# A nanobody on the helical face of a DUF433 domain protein

The target is a DUF433 domain-containing protein from Actinomycetota, and the binder is a nanobody. The surface to be covered mixes greasy and charged side chains, so a binder must bury nonpolar groups without stranding charges beside them. All structures and binding outcomes reported here are computed predictions; none has been measured.

Target sequence: MPGGSEAKQQVAFRVRARTLAHLKRRVRETGRSQTDLAERYLEEGLRLDEHPLIVFRDGAAGRRPGLAGSRLDVWQAVETVRQNGSVEEAAAYLESPVEKVQAAMRYYVEYTDEIDDWISRAQALAEREQATWRRQQELVG

Starting nanobody sequence: QVQLVESGGGLVQPGRSLRLSCAASGYTSSFFLVAWYRQAPGKQRELVASIIGDSFELYADSVKGRFTISRDNGKNTVYLQMNSLKPEDTAVYYCNVRRGSYWGQGTQVTVSS

A model of the two together, with the target as the first chain:
């Protein structure tokens, strides 16, 4: 199931001045609008209530869910399970506790399209890098 | 193109069992994540059970210990074994696969005396 409606709806509430100041500091640091950040943090906070082993990380390719205490992203754990067929084999391959791979699977069930999009983008990048390498090998030959 | 056919629903008394089937045709590698959902009249569709990969299973709290999701080794069919059925399990049950979710006609389960 997708995580929400395409159409936005207005909601209003008061926050403590300290919270607003913190939010405005993040606006300055990230260059994102206050509305975008507020929506992001609300959504992420709600997700973390059900998925406590997830952490959200910034990176060059964007904001993504990862596994707490690990360098692994959720999409990597999912793709590794797909390639190996089982959570146990994927955890062994990743040298990760089974519990973290299981947490990634639980998250994936709820946010399937989001994670599949990350996997697709990673696959597209890998194919482009292979094509570039192959052209370079042909020029050397 | 994947086509899904749910079957196995029916009218049963409380405490009895049913086994639902989700058979797929037209594609063989799309069954990494398969889920059962249900929707009772006037309520939102809710996730009941999921199977990921070969055997990683997830269940809604309301059905844990009573329902079991499983996959045929042939890879084209997923089952939902529903034991100790209660009136609150009455709903249309749908199977769903990844990528844009196909919601076929579903199969009706009615639990009543």
């Amino acid at each position: 199931m997708p995580g929400g409606s395409e159409a936005k709806q207005q909601v209003a509430f008061r926050v403590r001045a300290r919270t607003l100041a913190h939010l405005k500091r993040r606006v300055r640091e990230t260059g994102r609008s206050q509305t975008d950040l507020a929506e992001r943090y609300l959504e992420e906070g709600l997700r973390l209530d059900e998925h406590p082993l997830i952490v959200f990380r910034d990176g060059a390719a964007g904001r993504r869910p990862g596994l707490a205490g690990s360098r692994l992203d959720v999409w990597q754990a999912v793709e590794t399970v797909r390639q190996n067929g089982s959570v146990e084999e994927a955890a062994a391959y990743l040298e990760s506790p089974v519990e973290k791979v299981q947490a990634a699977m639980r998250y994936y069930v709820e946010y399937t399209d989001e994670i599949d999009d990350w996997i697709s983008r990673a696959q597209a990048l890998a194919e482009r890098e292979q094509a570039t390498w192959r052209r370079q090998q042909e020029l050397v030959g | 193109q994947v086509q899904l056919v749910e079957s196995g629903g029916g009218l049963v008394q409380p405490g009895r069992s049913l086994r639902l089937s989700c058979a797929a045709s037209g594609y063989t590698s799309s069954f990494f994540l398969v889920a059962w959902y249900r929707q009772a009249p006037g309520k939102q569709r809710e996730l009941v059970a999921s199977i990921i990969g070969d055997s990683f299973e997830l269940y809604a709290d309301s059905v844990k210990g009573r329902f079991t999701i499983s996959r045929d080794n042939g890879k084209n069919t997923v089952y939902l074994q529903m034991n100790s059925l209660k009136p609150e399990d009455t709903a249309v049950y749908y199977c769903n696969v990844r990528r844009g979710s196909y919601w076929g006609q579903g199969t009706q389960v009615t639990v009543s005396s």

Residues are numbered sequentially along each chain. On the target, helical residues Val78, Val81, Met105, Tyr108 and Val109 offer nonpolar surface, while Arg82, Arg106, Asp113 and Asp116 bring charge. A loop at Gly85 exposes backbone. In the starting nanobody, Phe32 and Leu33 of CDR1, Ile52, Phe56 and Leu58 of CDR2, and Arg98 of CDR3 meet this surface. Each round below is compared with the best design so far, the parent.

## The Met105–Val109 face and the Gly85 loop

Round 1 combines I52T, D54Y and R98W. In the parent, the binder's Ile52 packs against target Met105 and Val109, Asp54 pairs backbone to backbone with Gly85, and Arg98 lies against Thr112. The trio is computed to be strongly unfavorable, and the parent stays. No trustworthy arrangement emerges, so replacement contacts cannot be read. Threonine's smaller, more polar side chain probably suits the nonpolar Met105–Val109 surface less well, though the three mutations are not separated.

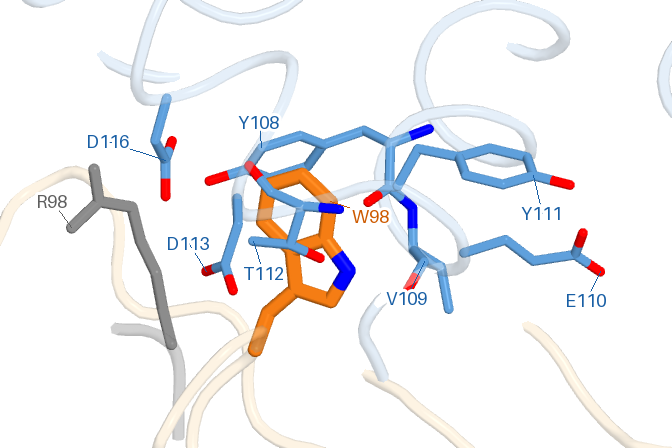
Close-up of R98W near target residues Tyr108, Val109, Glu110, Tyr111, Thr112, Asp113 and Asp116, with the old side chain gray, the new one orange and the target's residues blue. Dashes in these pictures mark polar contacts in a single prediction; the text follows the consensus of the predictions, so the two can differ.

Round 2 brings L58V, G100E and S101N. The binder's Leu58 packs on target Arg106 and Val109; Gly100 and Ser101 have no steady target contact. The set comes out ahead in the prediction and becomes the parent. Val58 keeps Val109 but not Arg106, while Glu100 and Asn101 still touch nothing steadily. Elsewhere, the binder's Arg99 gains a salt bridge with Glu79, an opposite-charge pairing that may help.

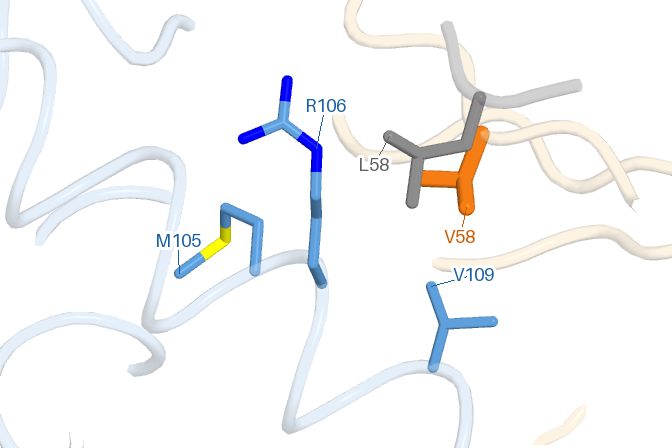
Close-up of L58V with target residues Met105, Arg106 and Val109.

Round 3 tests L33M, F56A and R98Q. Leu33 packs on Tyr108 and Thr112; Phe56 covers Val87, Gln102, Met105 and Arg106; Arg98 packs on Thr112 and forms a salt bridge with Asp113. Together the mutations are predicted to destabilize the complex severely, so the parent is retained. The model offers no dependable interface for them. Loss of Phe56's large nonpolar surface is a plausible contributor, but the round does not isolate it.

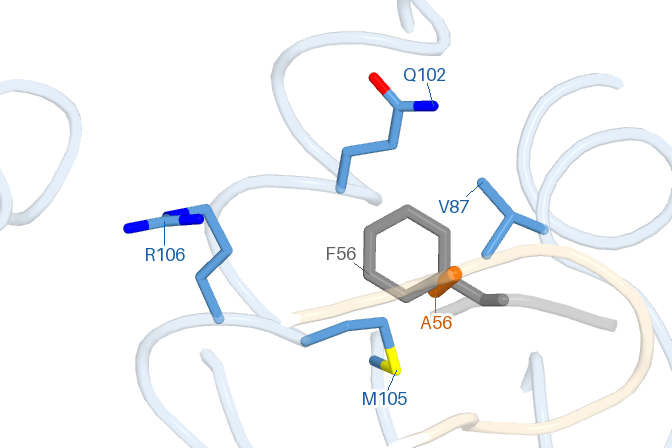
Close-up of F56A with target residues Val87, Gln102, Met105 and Arg106.

Round 4 joins L33I, D54T and F56L. It alters the same Leu33 and Phe56 contacts, along with Asp54's backbone pairing to Gly85. The combination scores far below the parent, which carries forward. Again the binding arrangement is unresolved. Leucine is nonpolar but lacks phenylalanine's aromatic ring, so it may cover the mixed surface around Met105 and Arg106 less fully.

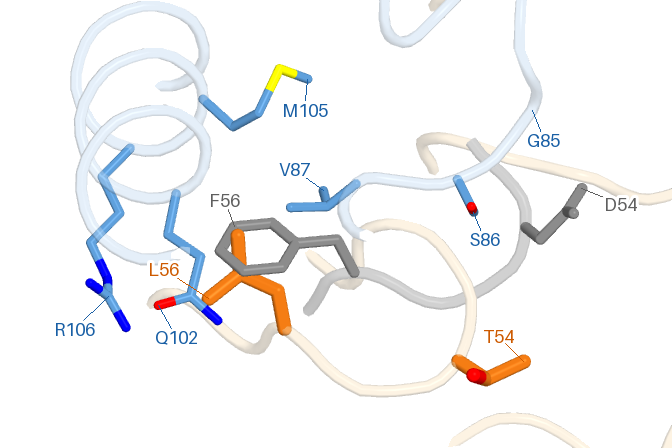
Close-up of F56L and D54T with target residues Gly85, Ser86, Val87, Gln102, Met105 and Arg106.

## The Val78–Arg82 face and neighboring charges

Round 5 applies F32A, R98S and R99N. Phe32 packs on Val78, Val81, Arg82 and Tyr108. Arg98 contacts Thr112 and pairs with Asp113, while Arg99 pairs with Glu79 but also sits close to the like-charged Arg82. A large loss is predicted, and the parent remains in place. The new side chains have no reliably modelled contacts. Removing both arginines' positive charges, which the acidic partners could favor, is one likely cost.

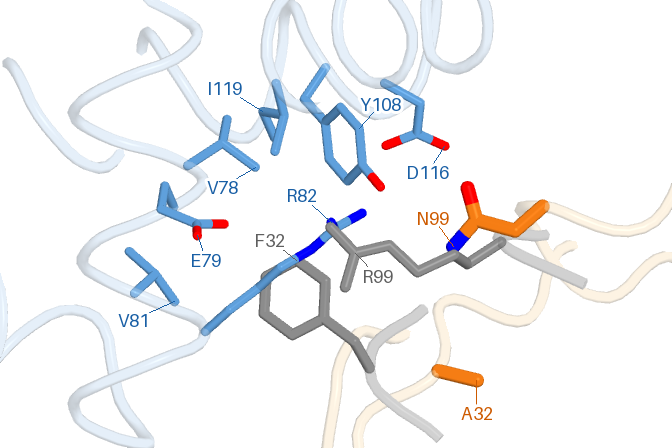
Close-up of R99N and F32A with target residues Val78, Glu79, Val81, Arg82, Tyr108, Asp116 and Ile119.

Round 6 introduces S29F, I52L and G53L. Ser29 has no steady target contact, Ile52 packs on Met105 and Val109, and Gly53 only grazes Gly85. This set is computed to be highly unfavorable and is not carried forward. The nanobody adopts a different pose: Leu52 now meets Gln76 and Leu94, Leu53 meets Trp75, and Phe29 remains without a steady contact. The added nonpolar bulk may favor other parts of the target, but which mutation drives the move is unclear.

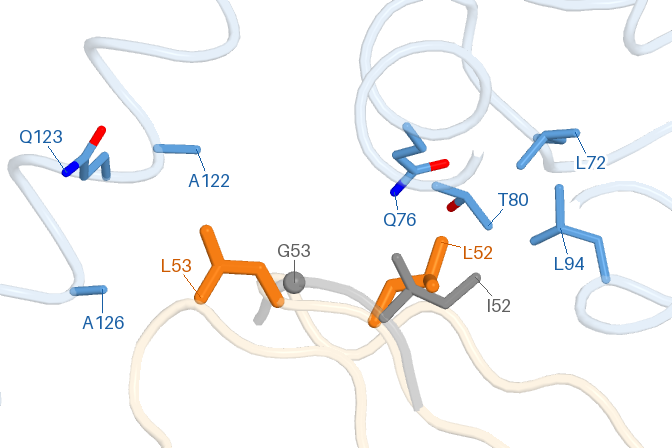
Close-up of I52L and G53L with target residues Leu72, Gln76, Thr80, Leu94, Ala122, Gln123 and Ala126.

Round 7 puts F32L, L33Y and D54P into the parent. These positions supply the contacts with Val78, Val81, Arg82 and Tyr108, the packing on Tyr108 and Thr112, and the backbone link to Gly85. The result falls far behind in the prediction, leaving the parent unchanged. No credible set of new contacts is available. Proline's restricted backbone could disturb the Gly85 pairing, although either CDR1 change might also contribute.

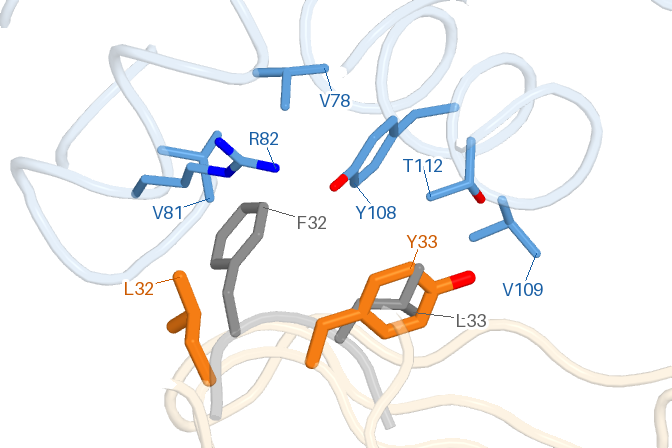
Close-up of F32L and L33Y with target residues Val78, Val81, Arg82, Tyr108, Val109 and Thr112.

## The Tyr108–Thr112 stretch

Round 8 pairs L33P with V58L. Leu33 packs on Tyr108 and Thr112, and Val58 on Val109. The pair is predicted to destabilize the complex greatly; the parent holds. Pro33 retains its predecessor's contacts and Leu58 regains Arg106, yet the pose shifts. Phe31 takes over contacts with Val78, Arg82 and Tyr108, while Phe32 loses Val78, Val81 and Arg82. Proline's effect on the CDR1 backbone may underlie this exchange.

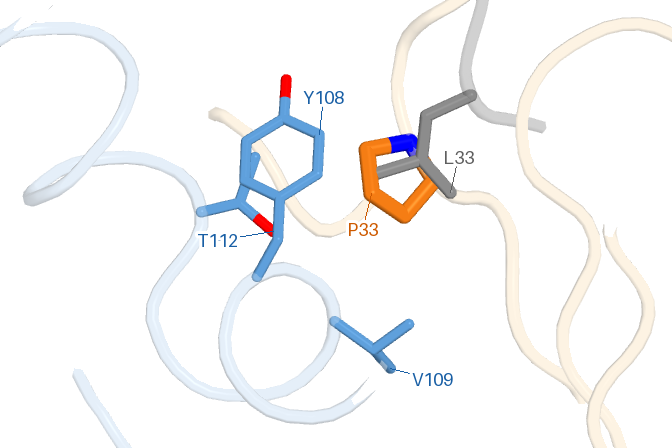
Close-up of L33P with target residues Tyr108, Val109 and Thr112.

Round 9 makes F32L and V58A, changing the residue that covers Val78, Val81, Arg82 and Tyr108 and the one that packs on Val109. It scores far below the parent, which is kept. In a shifted pose, Leu32 has no steady contact, while Ala58 touches Val109 and Glu110. Phe31 reaches Val81 and Ile52 reaches Tyr108, but Ser50's packing on Val109, Asp54's link to Gly85 and Arg99's salt bridge with Glu79 disappear. Losing Phe32's aromatic surface is a likely part of the problem.

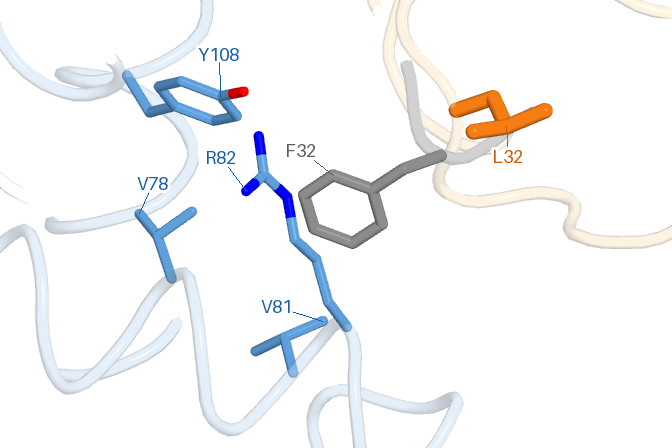
Close-up of F32L with target residues Val78, Val81, Arg82 and Tyr108.

Round 10 combines L33I, D54E and F56Q. The old residues pack on Tyr108 and Thr112, pair with Gly85 through backbone, and cover Val87, Gln102, Met105 and Arg106, respectively. The trio comes out far behind in the prediction and is set aside. Its interface cannot be assigned with confidence. Glutamine's polarity probably makes it a poorer partner than phenylalanine for Val87 and Met105.

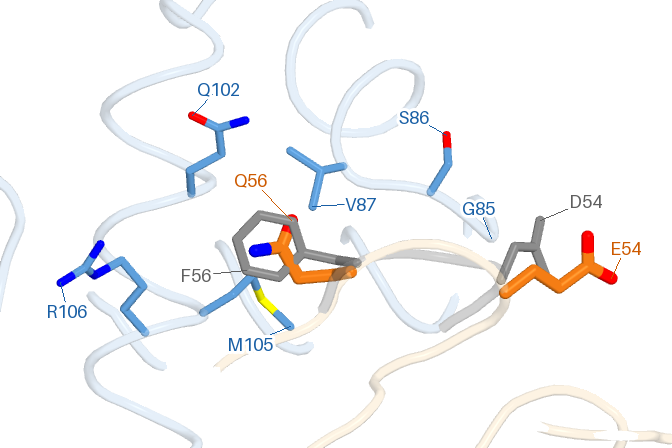
Close-up of F56Q and D54E with target residues Gly85, Ser86, Val87, Gln102, Met105 and Arg106.

Round 11 carries S50K and G53N. Ser50 packs on Val109, and Gly53 lies only lightly against Gly85. The pair is computed to be unfavorable, by a clear rather than large margin, and the parent survives. Lys50 keeps Val109 and adds hydrogen bonds to its backbone and to Thr112; Asn53 lightly touches Val81 and Gly85. Phe32 gains Met105, Ile52 gains Tyr108 and Phe56 gains Val109, but Asp54's backbone pairing is lost. These mixed changes do not explain the poorer result by themselves.

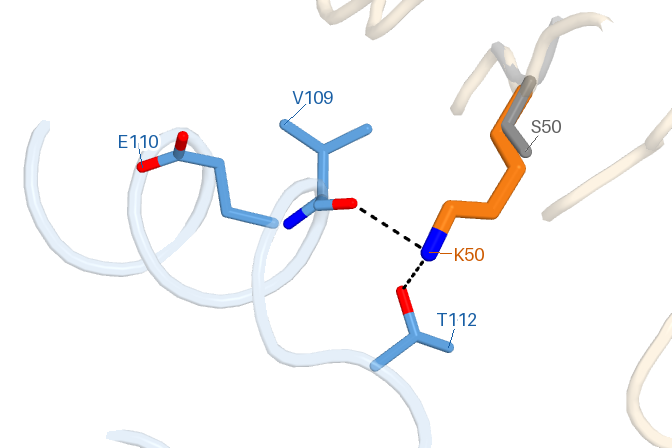
Close-up of S50K with target residues Val109, Glu110 and Thr112.

Round 12 tries L33F, D54N and R99P. Leu33 packs on Tyr108 and Thr112, Asp54 holds Gly85 through backbone, and Arg99 pairs with Glu79 while crowding the like-charged Arg82. The trio is predicted to stabilize the complex and becomes the parent. Phe33 packs on Tyr108 and Val109, Asn54 only brushes Gly85, and Pro99 lies lightly near Asp116. Ile52 loses Val109. Phenylalanine's larger aromatic surface may help beside Tyr108, but the benefit cannot be assigned to it alone.

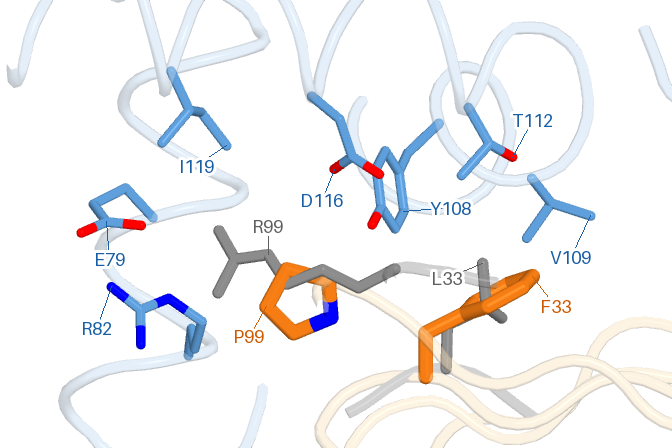
Close-up of R99P and L33F with target residues Glu79, Arg82, Tyr108, Val109, Thr112, Asp116 and Ile119.

## The acidic edge and the nonpolar center

Round 13 applies F32D, S55D and P99W to this new parent. Phe32 still covers Val78, Val81, Arg82 and Tyr108; Ser55 and Pro99 make only light contact with Glu88 and Asp116. The mutations are computed to be strongly unfavorable, so they are dropped. Trp99 packs on Val81 and Arg82 and hydrogen-bonds to Tyr108, but Asp32 has no steady contact and Asp55 sits near like-charged Glu88. A charged residue in place of Phe32 is poorly matched to the valines, a likely reason for the loss.

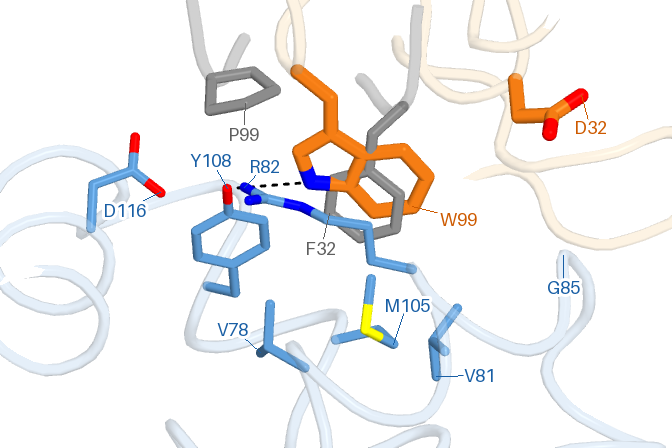
Close-up of P99W and F32D with target residues Val78, Val81, Arg82, Gly85, Met105, Tyr108 and Asp116.

Round 14 contains F32Y, F56E and V58I. It alters Phe32's contacts with the valines, Arg82 and Tyr108, Phe56's cover over Val87, Gln102, Met105 and Arg106, and Val58's packing on Val109. The set scores far below the parent, which continues. No firm binding pose supports a contact-by-contact comparison. Glu56 could pair with Arg106 in principle, but its charge probably suits Val87 and Met105 poorly.

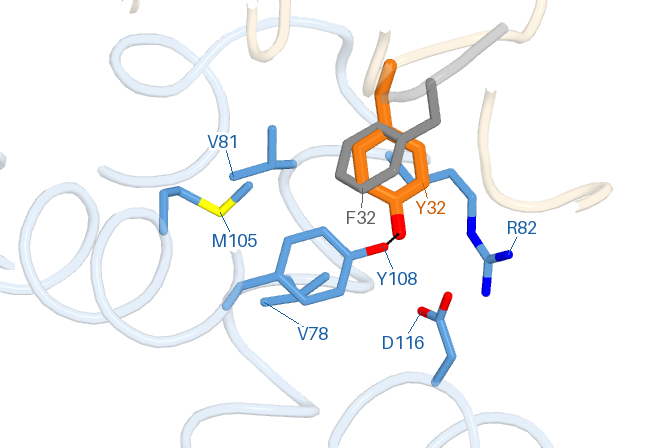
Close-up of F32Y with target residues Val78, Val81, Arg82, Met105, Tyr108 and Asp116.

Round 15 tests F32L, I52N and R98K. Phe32 has the same contacts as before, Ile52 packs on Met105, and Arg98 packs on Thr112 while forming salt bridges with Asp113 and Asp116. A severe destabilization is predicted, and the parent is unchanged. The new contacts remain uncertain. Lys98 preserves positive charge, so charge loss there cannot explain the result; polar Asn52 beside Met105 is one possible cost.

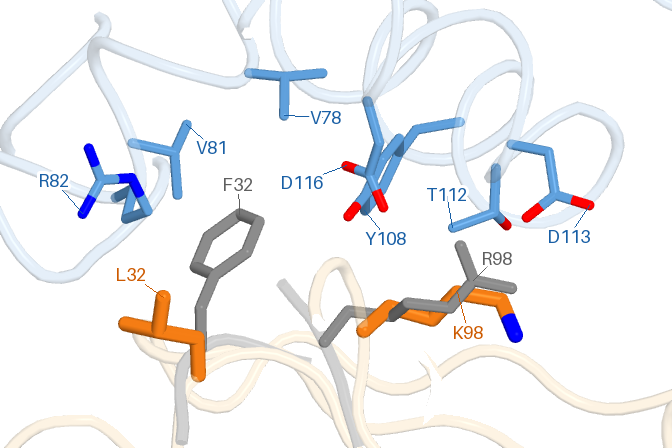
Close-up of F32L and R98K with target residues Val78, Val81, Arg82, Tyr108, Thr112, Asp113 and Asp116.

Round 16 makes N54D and E100G. Asn54 barely meets Gly85, and Glu100 has no steady target contact. The pair comes out ahead in the prediction and replaces the parent. Asp54 regains the backbone hydrogen bond and packing at Gly85; Gly100 still contacts nothing steadily. Ile52 also gains Tyr108 and Val109. The restored loop contact may help, although removal of Glu100's negative charge is not tested separately.

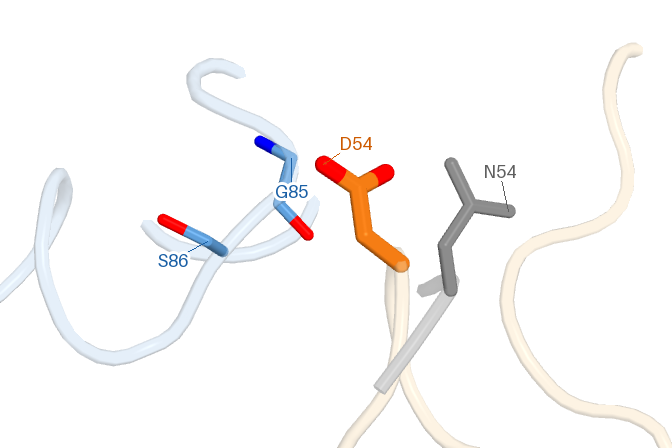
Close-up of N54D with target residues Gly85 and Ser86.

## The complete interface

The design from round 16 is the overall best, and it scores far above the starting nanobody. Relative to that start, it carries L33F, L58V, R99P and S101N; positions 54 and 100 have returned to their original residues.

Final nanobody sequence: QVQLVESGGGLVQPGRSLRLSCAASGYTSSFFFVAWYRQAPGKQRELVASIIGDSFEVYADSVKGRFTISRDNGKNTVYLQMNSLKPEDTAVYYCNVRPGNYWGQGTQVTVSS

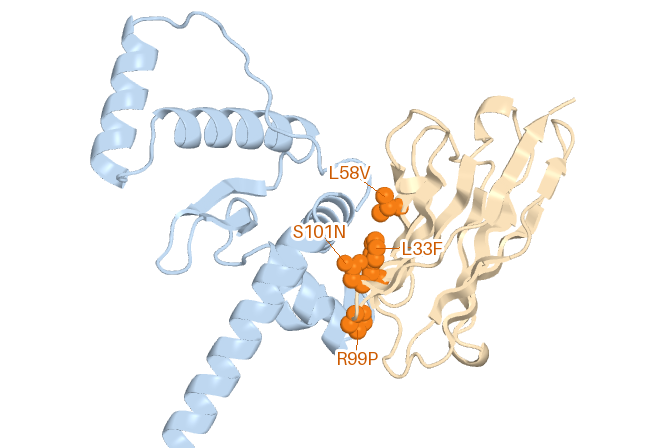
The whole final complex, with the target pale blue, the binder pale orange and the side chains that differ from the start shown as orange spheres.

## What this target wants from a binder

The predictions favor a broad nonpolar center with matched charge at its edge. Phe32 covers Val78, Val81, Arg82 and Tyr108, while Phe56 covers Val87, Gln102, Met105 and Arg106. Keeping phenylalanine at both positions is the safest reading: smaller, polar and acidic replacements all occur in strongly unfavorable sets, as does F32Y, though always alongside other mutations.

Ile52 suits the surface formed by Met105, Tyr108 and Val109; threonine, asparagine and leucine all appear in losing combinations. At position 33, phenylalanine belongs to a favorable set, but tyrosine does not, so aromaticity alone is not a sufficient rule. Compact Val58 fits the best design against Val109, while its exact advantage over leucine, isoleucine or alanine remains unseparated.

At the edge, Arg98 offers positive charge to Asp113 and Asp116 and packs on Thr112. Retaining arginine is favored over assuming that lysine will substitute. Asp54 is best kept for its backbone contact with Gly85, although a favorable round without that contact shows it is not an absolute requirement. Pro99 is compatible with the best interface, but its own contribution is unresolved.

The predictions advise against putting polar or acidic groups over the valines and Met105, adding bulk at Gly53, or judging a mutation by new contacts alone: Trp99 and Lys50 both gain interactions in designs that fall behind.